# Tuning an antibody Fv against a stress-response A/B barrel protein

A lysine projects from a glycine-rich helix on the target, a stress-response A/B barrel domain-containing protein from a Nitrospirota bacterium. Both the antibody's heavy chain (HC) and light chain (LC) reached it. Every structure here was predicted, and every outcome was computed from those structures rather than measured.

Target: MIRHIVLFKLKPNITKQEVEGLTKGLNGLKESIKQVRALTVEMDVGGTPSSCDLALDALFDNMADVKTYSESPAHIEIVKMVERLCESRMKIDYQIKDASL

Starting Fv: VH: DVQLQESGPGLVKPSQSLSLTCTVTGYSITSAFSWNWIRQFPGNELEWMGYISFRGRTSYNPSLKSRISITRDTSKNQFFLQLNPVTTEDTATYYCARGMPGLFFFAYWGQGTLVTVSA VL: DIKMTQSPSLMSASPGEKVTMTCSASSSEGFIYWYQQKPRSSPKPWIYLASLLASGVPARFSGSGSGTSYSLTISSMEAEDAATYYCQQEKDNLSTFGAGTKLEIK

The two are predicted to dock like this:
């Protein structure tokens, strides 16, 4: 299985509603896209100089499914919101053993 | 591009059932998103009625919960509204719409169809 | 009950004027959206999350607000902006619309 992790840095001066809307939109990808086995989105609580602001953690069967997810219309719509609200993002995809989630 | 189009009878008698079809082209209703019904009353007030998700799960406005049913035919790429029974207060223009992922922001709307409920 | 109050119900503006209309929610902590509707047309997505312009919306439009008080502003009125504008609140898996503000060109 593939674990897909994205770390987000938010732009300065984004509003509480914008952060909550982005989080809800990202979480909505678990319900709107068949290829997602699991997806969670959580806020950082550490608040250190090396901390990001949000993390997305998703699970797929394989890299072909990650590609299908990335190209889907639902993902494309959410990426538009990400580009308007986030300063940057970084991602990693890595192989894991079968996961219970 | 995705297009939604409402169809059904324009006139329904009180105490009967209202049935509408939304035909979707350019995107499969089983691929993603929520597929919504929204109506606009003669006084211009809009009301979200409910949706069916791409997985076939439904969610309804509590004000309509006892009267509303939303179903689909995936082979025809259509979803349906049934409202039963109706009164004259159900006279409205009915729209189908596609929601943004995770949000109740309706980015794509049909043209709307007027349904008059009258004796 | 969630209620949305839009004010004014009707207004007019000359070309070039700044226009501001308001939307008050009875409940805080919801997401706010705006739609534009012209006669004989369906509503068009206009603003989401109170402040983000939908695709194709002119930059003269802006949205702002927090809590229970929100506004839509047009920095310089154009004739094509004459329409009815609806606000909407999303909260707790429910959607509620305001009654609209009709904006006319003088």
């Amino acid at each position: 299985m593939i674990r897909h992790i994205v770390l987000f840095k938010l732009k300065p001066n984004i509003t509480k509603q914008e952060v909550e809307g982005l989080t809800k939109g990202l979480n909505g990808l678990k319900e709107s896209i068949k290829q997602v086995r699991a997806l969670t989105v959580e806020m950082d609580v550490g608040g250190t100089p090396s901390s990001c602001d949000l993390a997305l953690d998703a699970l797929f069967d394989n890299m072909a499914d990650v590609k299908t997810y990335s190209e889907s219309p639902a993902h494309i719509e959410i990426v538009k919101m990400v580009e308007r609200l986030c300063e940057s993002r970084m991602k990693i995809d890595y192989q894991i053993k079968d996961a219970s989630l | 591009d995705v297009q939604l189009q409402e169809s059904g009878p324009g006139l329904v008698k009180p105490s009967q059932s209202l049935s509408l079809t939304c035909t979707v082209t350019g995107y499969s209703i089983t691929s993603a998103f929520s597929w919504n019904w929204i109506r606009q009353f003669p006084g211009n007030e809009l009301e979200w009625m409910g949706y069916i998700s791409f997985r076939g799960r439904t969610s309804y406005n509590p004000s309509l919960k006892s009267r509303i049913s939303i179903t689909r035919d995936t082979s025809k790429n259509q979803f349906f509204l049934q409202l039963n029974p109706v009164t004259t207060e159900d006279t409205a223009t009915y729209y189908c719409a596609r929601g943004m992922p995770g949000l109740f922001f309706f980015a794509y709307w049909g043209q709307g169809t007027l349904v008059t409920v009258s004796a | 009950d969630i209620k949305m109050t839009q004010s004014p119900s009707l207004m007019s503006a000359s070309p070039g004027e700044k226009v501001t209309m308001t939307c008050s929610a009875s409940s805080s902590e919801g997401f706010i959206y705006w739609y534009q509707q012209k006669p004989r047309s369906s509503p068009k997505p206009w603003i989401y999350l109170a402040s983000l312009l939908a695709s194709g919306v002119p930059a003269r439009f802006s949205g702002s607000g927090s809590g229970t008080s929100y506004s839509l502003t047009i920095s310089s009125m154009e004739a094509e902006d004459a329409a009815t504008y609806y606000c909407q609140q999303e909260k707790d898996n429910l959607s509620t619309f305001g009654a609209g503000t009709k904006l006319e060109i003088k």

Numbering runs sequentially along each chain, and residues without HC or LC belong to the target. The lysine, K24, formed a salt bridge with LC E90 and a hydrogen bond with the HC G102 backbone. Each variant was made from the best design so far and compared with it, and only improvements were kept.

## HC L103F

For the binder carrying HC L103F, predicted association was on par with the starting design. In CDR-H3, leucine had packed against K24, and phenylalanine also reached G21, G25 and M81. Contacts lost elsewhere, with S32, A74 and I78, may have cancelled that gain.

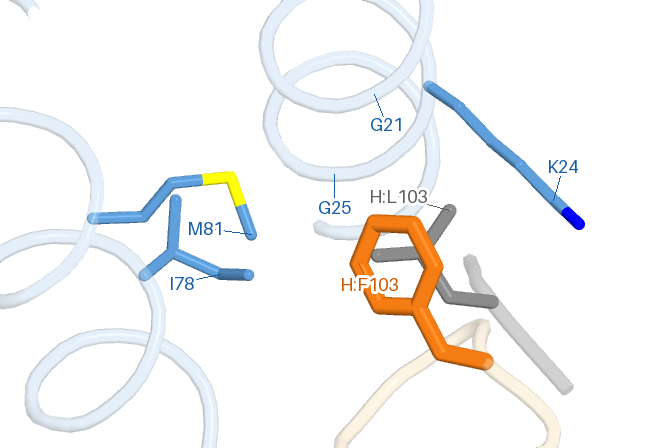
HC L103F near G21, K24, G25 and M81, with the old side chain gray, the new one orange and target residues blue. Here and below, any dashes link polar atoms that lie close in one sampled model; the description keeps to bonds found in a majority of the models.

## HC R55K + P101L + F104L

Checked in silico, HC R55K + P101L + F104L looked like an upgrade and became the best design so far. HC P101 had rested on A74 and I78. Leucine covered G28, L29 and A74, and its backbone hydrogen-bonded to E77, plausibly because leucine has the amide hydrogen that proline lacks. HC R98 also gained a salt bridge with E77. HC K55 only grazed E31, and HC 104 stayed off the target. No mutation can take sole credit.

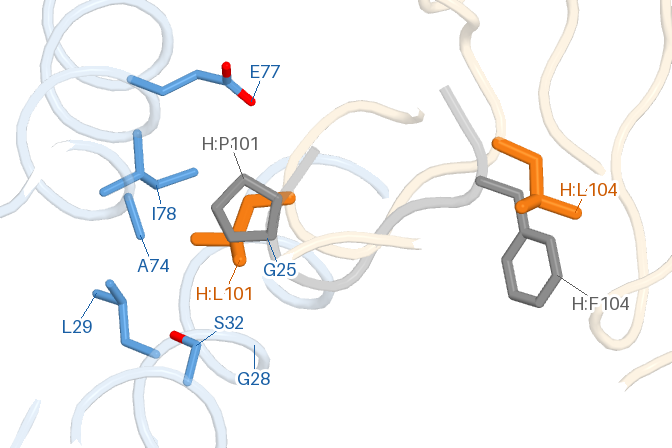
HC P101L and F104L, with G28, L29, A74 and E77.

## HC L101F

HC L101F probably loosened binding, according to the prediction. The ring added contacts with G25 and S32, but the backbone bond to E77 disappeared. Its bulk may have pushed the loop out of position.

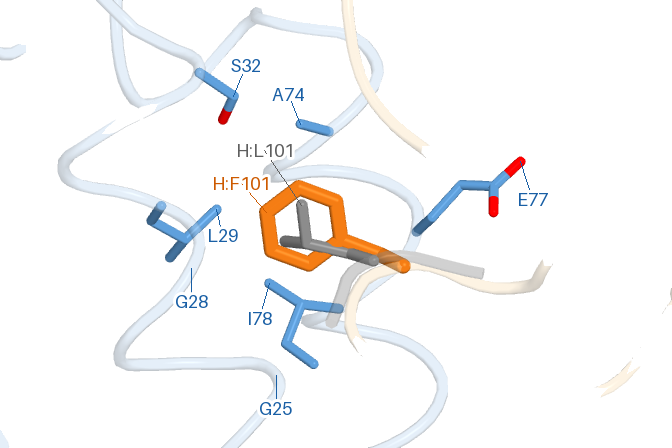
HC L101F among G25, G28, L29, S32 and E77.

## HC G102A + L103F + A107L

The HC G102A + L103F + A107L variant was modelled as neither stronger nor weaker. HC F103 again spread toward G21, G25 and M81, and HC L107 brushed E77. However, HC A102 lacked glycine's bond to K24, and HC L101 shifted away from G28 and L29.

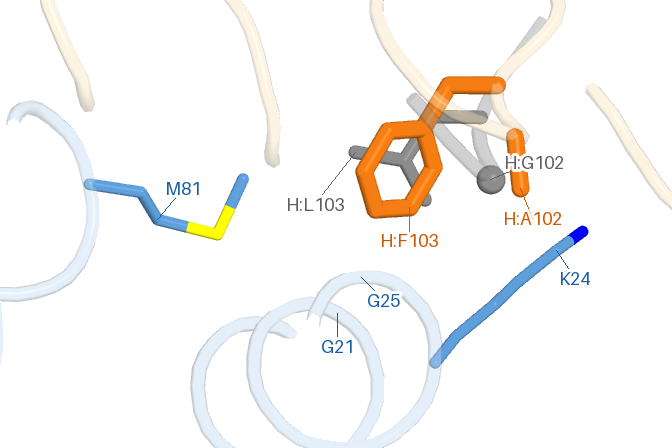
HC L103F and G102A beside G21, K24, G25 and M81.

## HC L101A

With HC L101A, predicted association matched the best design so far, so leucine stayed. Alanine lost the packing and the E77 bond, while contacts appeared elsewhere with P73 and M81. Leucine's side chain was apparently dispensable, with shrinking better tolerated than enlarging.

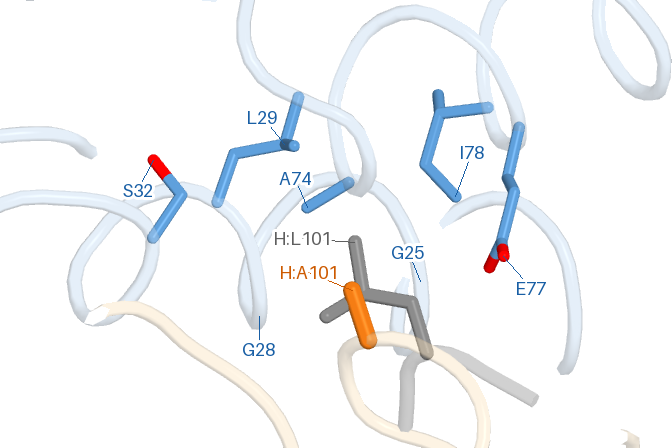
HC L101A facing G28, L29, A74 and E77.

## HC A107L

In silico, HC A107L came out as an improvement and was carried forward. Alanine had made no lasting contact and leucine only skimmed E77, but HC L101 now reached I78. The larger residue may have braced CDR-H3 from its base. The accompanying HC G102A + L103F had apparently masked this benefit earlier.

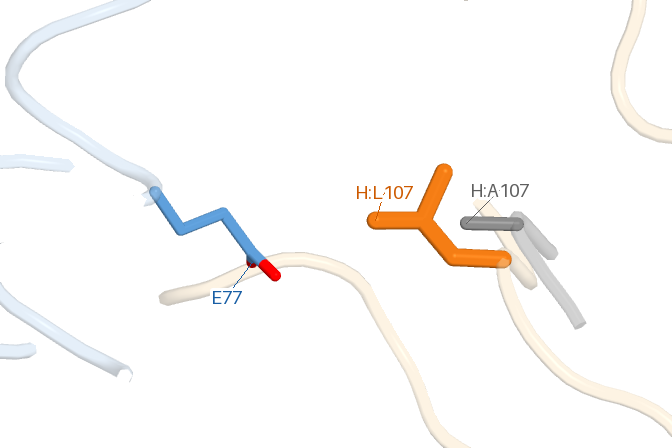
HC A107L near E77.

## HC S31R + S59N + LC N93D

HC S31R + S59N + LC N93D likely weakened modelled binding. HC 31 still only skirted E31, S32 and I33, HC 59 remained out of contact, and LC 93 lost a faint touch on K24. Neither new charge found a partner, and HC L101 slipped off I78.

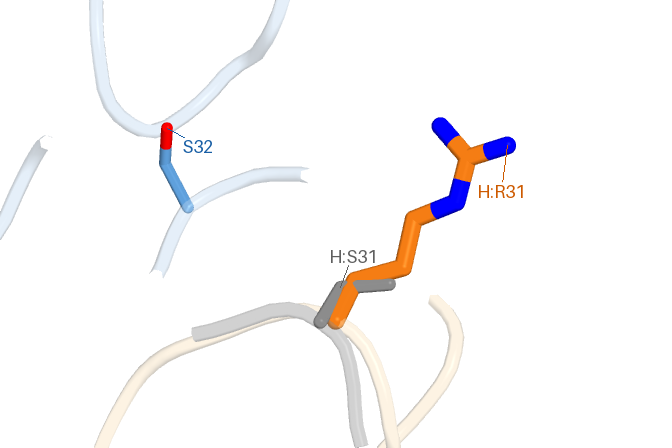
HC S31R near S32.

## LC F31Y

The LC F31Y variant was predicted to be the weaker binder. Both rings lay across Q17, E20, G21 and K24, so the contacts do not explain the loss. Partly burying a hydroxyl without a hydrogen-bond partner is one possible cost.

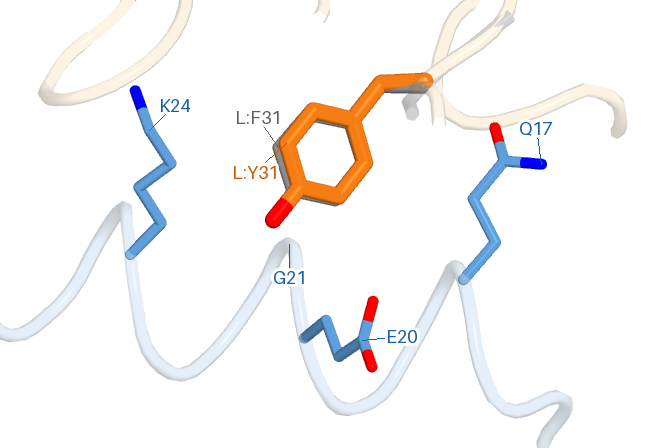
LC F31Y over Q17, E20, G21 and K24.

## HC G102Q

For HC G102Q, computed association was less favorable. Glutamine kept the backbone bond to K24, packed against K24 and G28, and hydrogen-bonded to S32. Yet HC M100 left M81, and HC L101 left G28 and L29. Fitting a side chain here seemed to displace its neighbors.

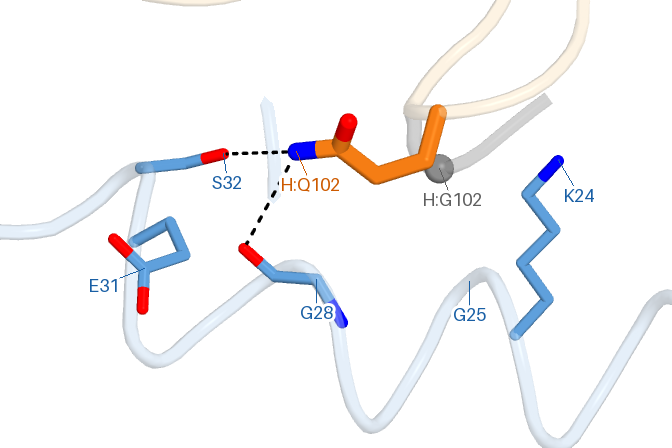
HC G102Q beside K24, G28 and S32.

## HC L103P + LC F31Y + L49V

In silico, HC L103P + LC F31Y + L49V looked like a severe downgrade. The original residues had covered the helix from Q17 to K24, with LC L49 against E18 and G21. The variant could not be placed reliably on the target, leaving its contacts unknown. Proline may have distorted CDR-H3, but its effect was not isolated.

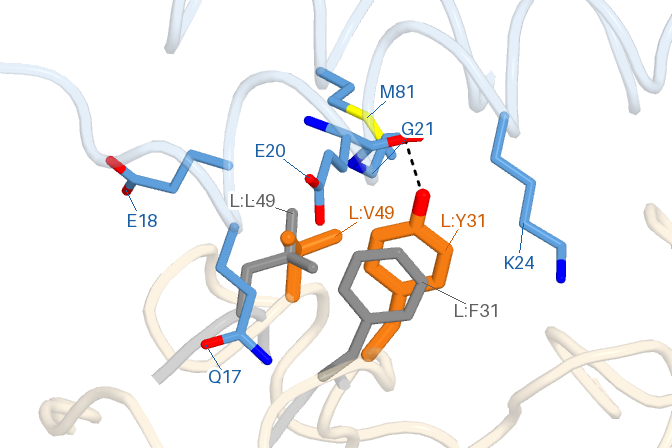
LC F31Y and L49V, with Q17, E18, G21 and K24.

## HC F33Y + K55L + LC F31L

HC F33Y + K55L + LC F31L probably left modelled binding much looser. HC 33 kept E77 but lost A74. HC K55 had by now formed a salt bridge with E31, which uncharged leucine could not maintain. LC 31 lost G21, and the HC G102 bond to K24 vanished. Any of these losses could have contributed.

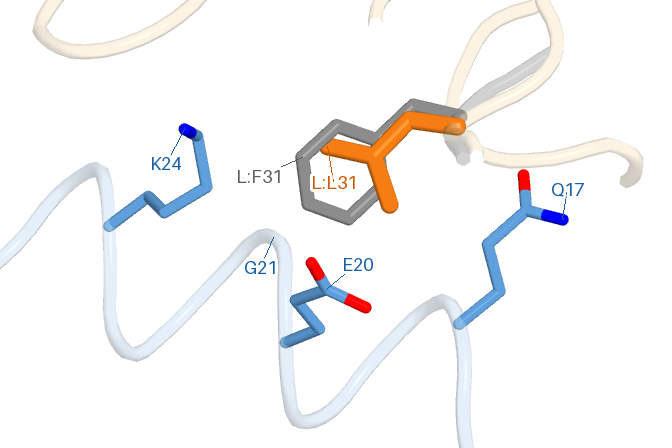
LC F31L against Q17, E20, G21 and K24.

## HC G99P

The HC G99P variant bound more weakly in the prediction. Neither residue made lasting target contact, but HC F33 and the HC L101 backbone both lost E77. Proline's restricted backbone may have reshaped CDR-H3.

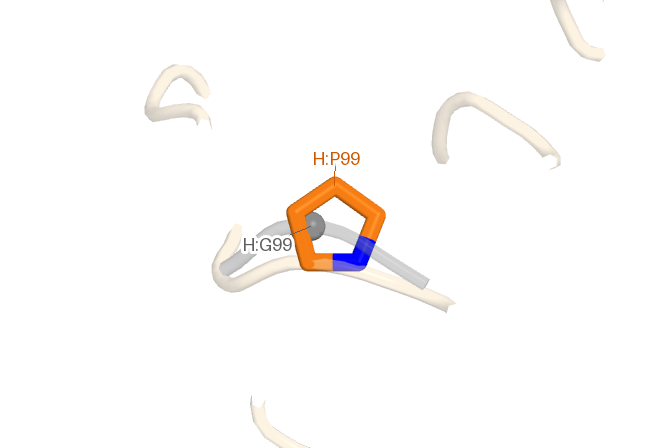
HC G99P, with no target residue close enough to draw.

## HC F33L + LC F31G + L49A

For the binder carrying HC F33L + LC F31G + L49A, predicted association was strongly disfavored. HC 33 and LC 31 lost nearly all their packing, LC 49 lost G21, and backbone bonds to K24 and Q17 disappeared. Glycine leaves a helix surface exposed, and the smaller residues presumably no longer covered the patch at G21.

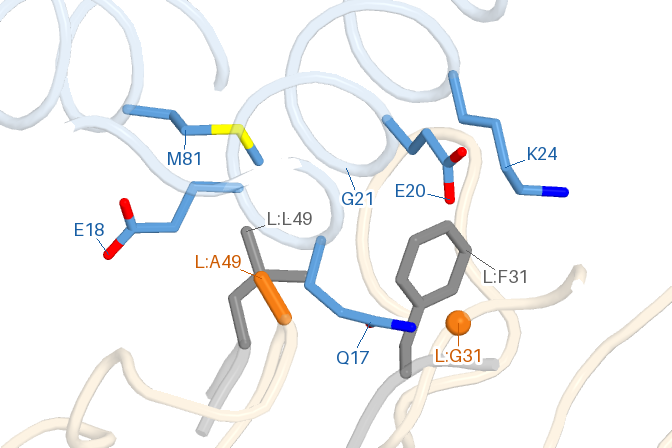
LC L49A and F31G around Q17, E18, G21 and K24.

## HC F33S + G102A + LC L52F

Assessed in silico, HC F33S + G102A + LC L52F was a large step down. These positions had engaged A74 and E77, K24, and L85, respectively. No trustworthy binding arrangement emerged, so the loss cannot be traced to particular contacts.

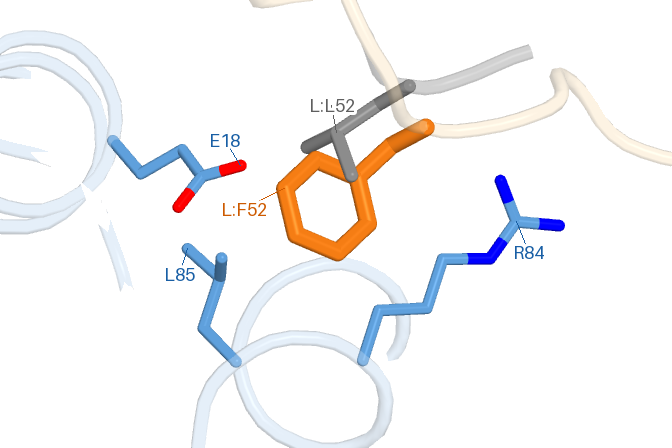
LC L52F near E18, R84 and L85.

## LC L49M

LC L49M was expected to loosen binding. Methionine retained E18 and G21 and added Q17, so contacts alone do not account for this. Branched leucine may fit more snugly than a longer, more flexible chain.

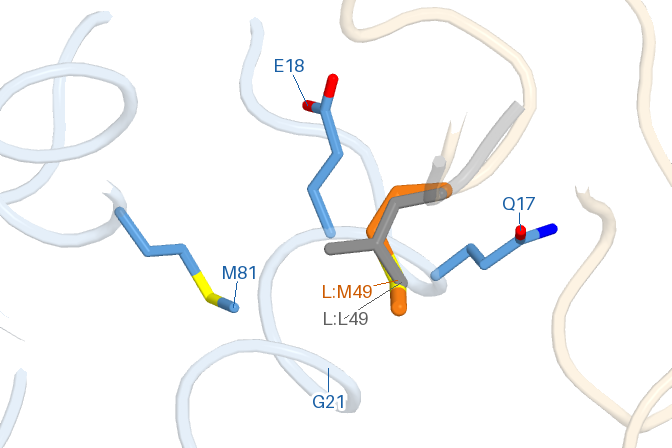
LC L49M beside Q17, E18 and G21.

## HC M100V

The HC M100V variant was a far weaker binder in the model. Methionine had packed against M81, whereas valine merely grazed E77. HC L101 also lost I78 and its bond to E77. Short, beta-branched valine probably both fell short of M81 and disturbed the loop.

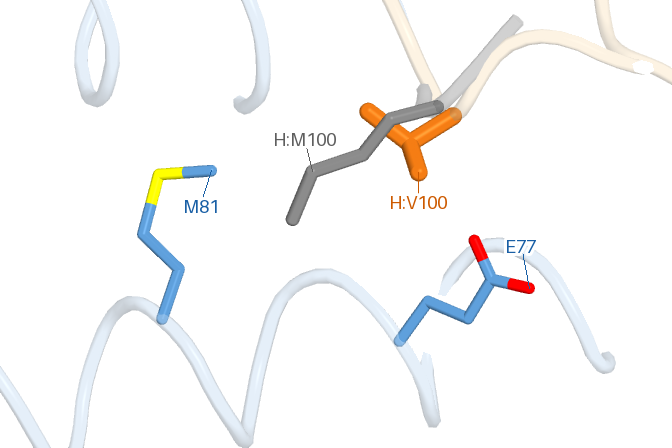
HC M100V near E77 and M81.

## HC L103Y

With HC L103Y, computed association was much less favorable. Tyrosine packed against G21, G25 and M81 and hydrogen-bonded to the G21 backbone, but it abandoned K24, and HC M100 lost M81. Since phenylalanine was tolerated in earlier designs, accommodating the hydroxyl may have been the problem.

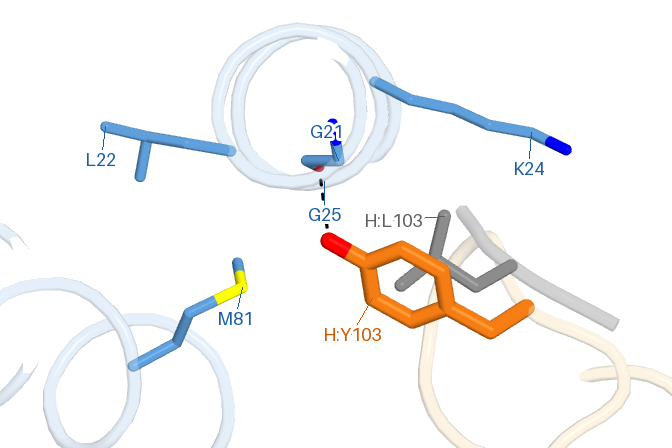
HC L103Y among G21, K24, G25 and M81.

## HC F33L

On its own, HC F33L looked like a downgrade in silico. Phenylalanine had packed against A74 and E77, while leucine hardly reached E77. The broad ring seemed better suited to spanning this part of the helix.

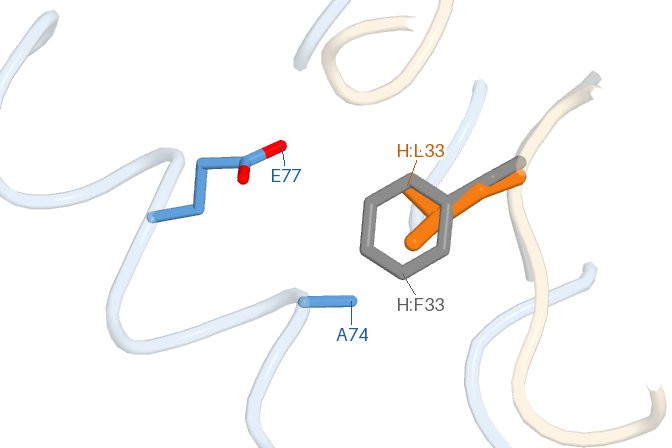
HC F33L facing A74 and E77.

## What this target wants

The best design overall carried HC R55K + P101L + F104L + A107L. It was predicted to bind far better than the start, with a confidently modelled interface.

Final Fv: VH: DVQLQESGPGLVKPSQSLSLTCTVTGYSITSAFSWNWIRQFPGNELEWMGYISFKGRTSYNPSLKSRISITRDTSKNQFFLQLNPVTTEDTATYYCARGMLGLLFFLYWGQGTLVTVSA VL: DIKMTQSPSLMSASPGEKVTMTCSASSSEGFIYWYQQKPRSSPKPWIYLASLLASGVPARFSGSGSGTSYSLTISSMEAEDAATYYCQQEKDNLSTFGAGTKLEIK

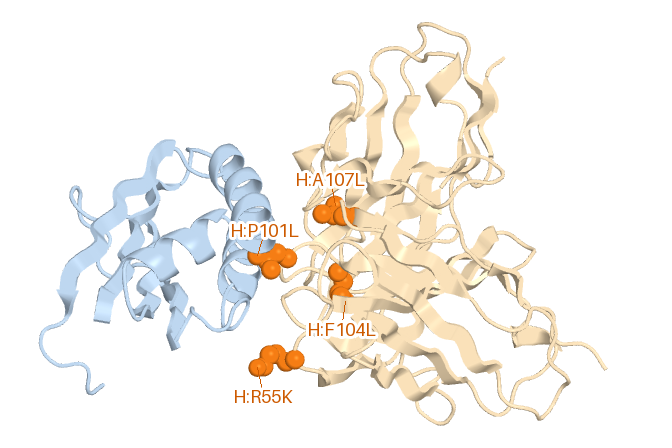
The final complex, with the target pale blue, the binder pale orange and changed side chains as orange spheres.

The predictions favor nonpolar cover over both helices: phenylalanine at LC 31 and leucine at LC 49 around G21, leucine or phenylalanine at HC 103 against K24, methionine at HC 100 against M81, and phenylalanine at HC 33 over A74 and E77. Charged partners accompanied this packing, with LC E90 meeting K24, HC R98 meeting E77 and HC K55 meeting E31, though none was tested alone.

They also favor preserving the shape of CDR-H3, with glycine at HC 99 and 102, leucine or alanine at HC 101, and leucine at HC 107. Changes to avoid include tyrosine at LC 31 or HC 103, phenylalanine at HC 101, and shortening HC 33 or HC 100. Extra contacts alone were a poor guide, especially when they came at a neighbor's expense.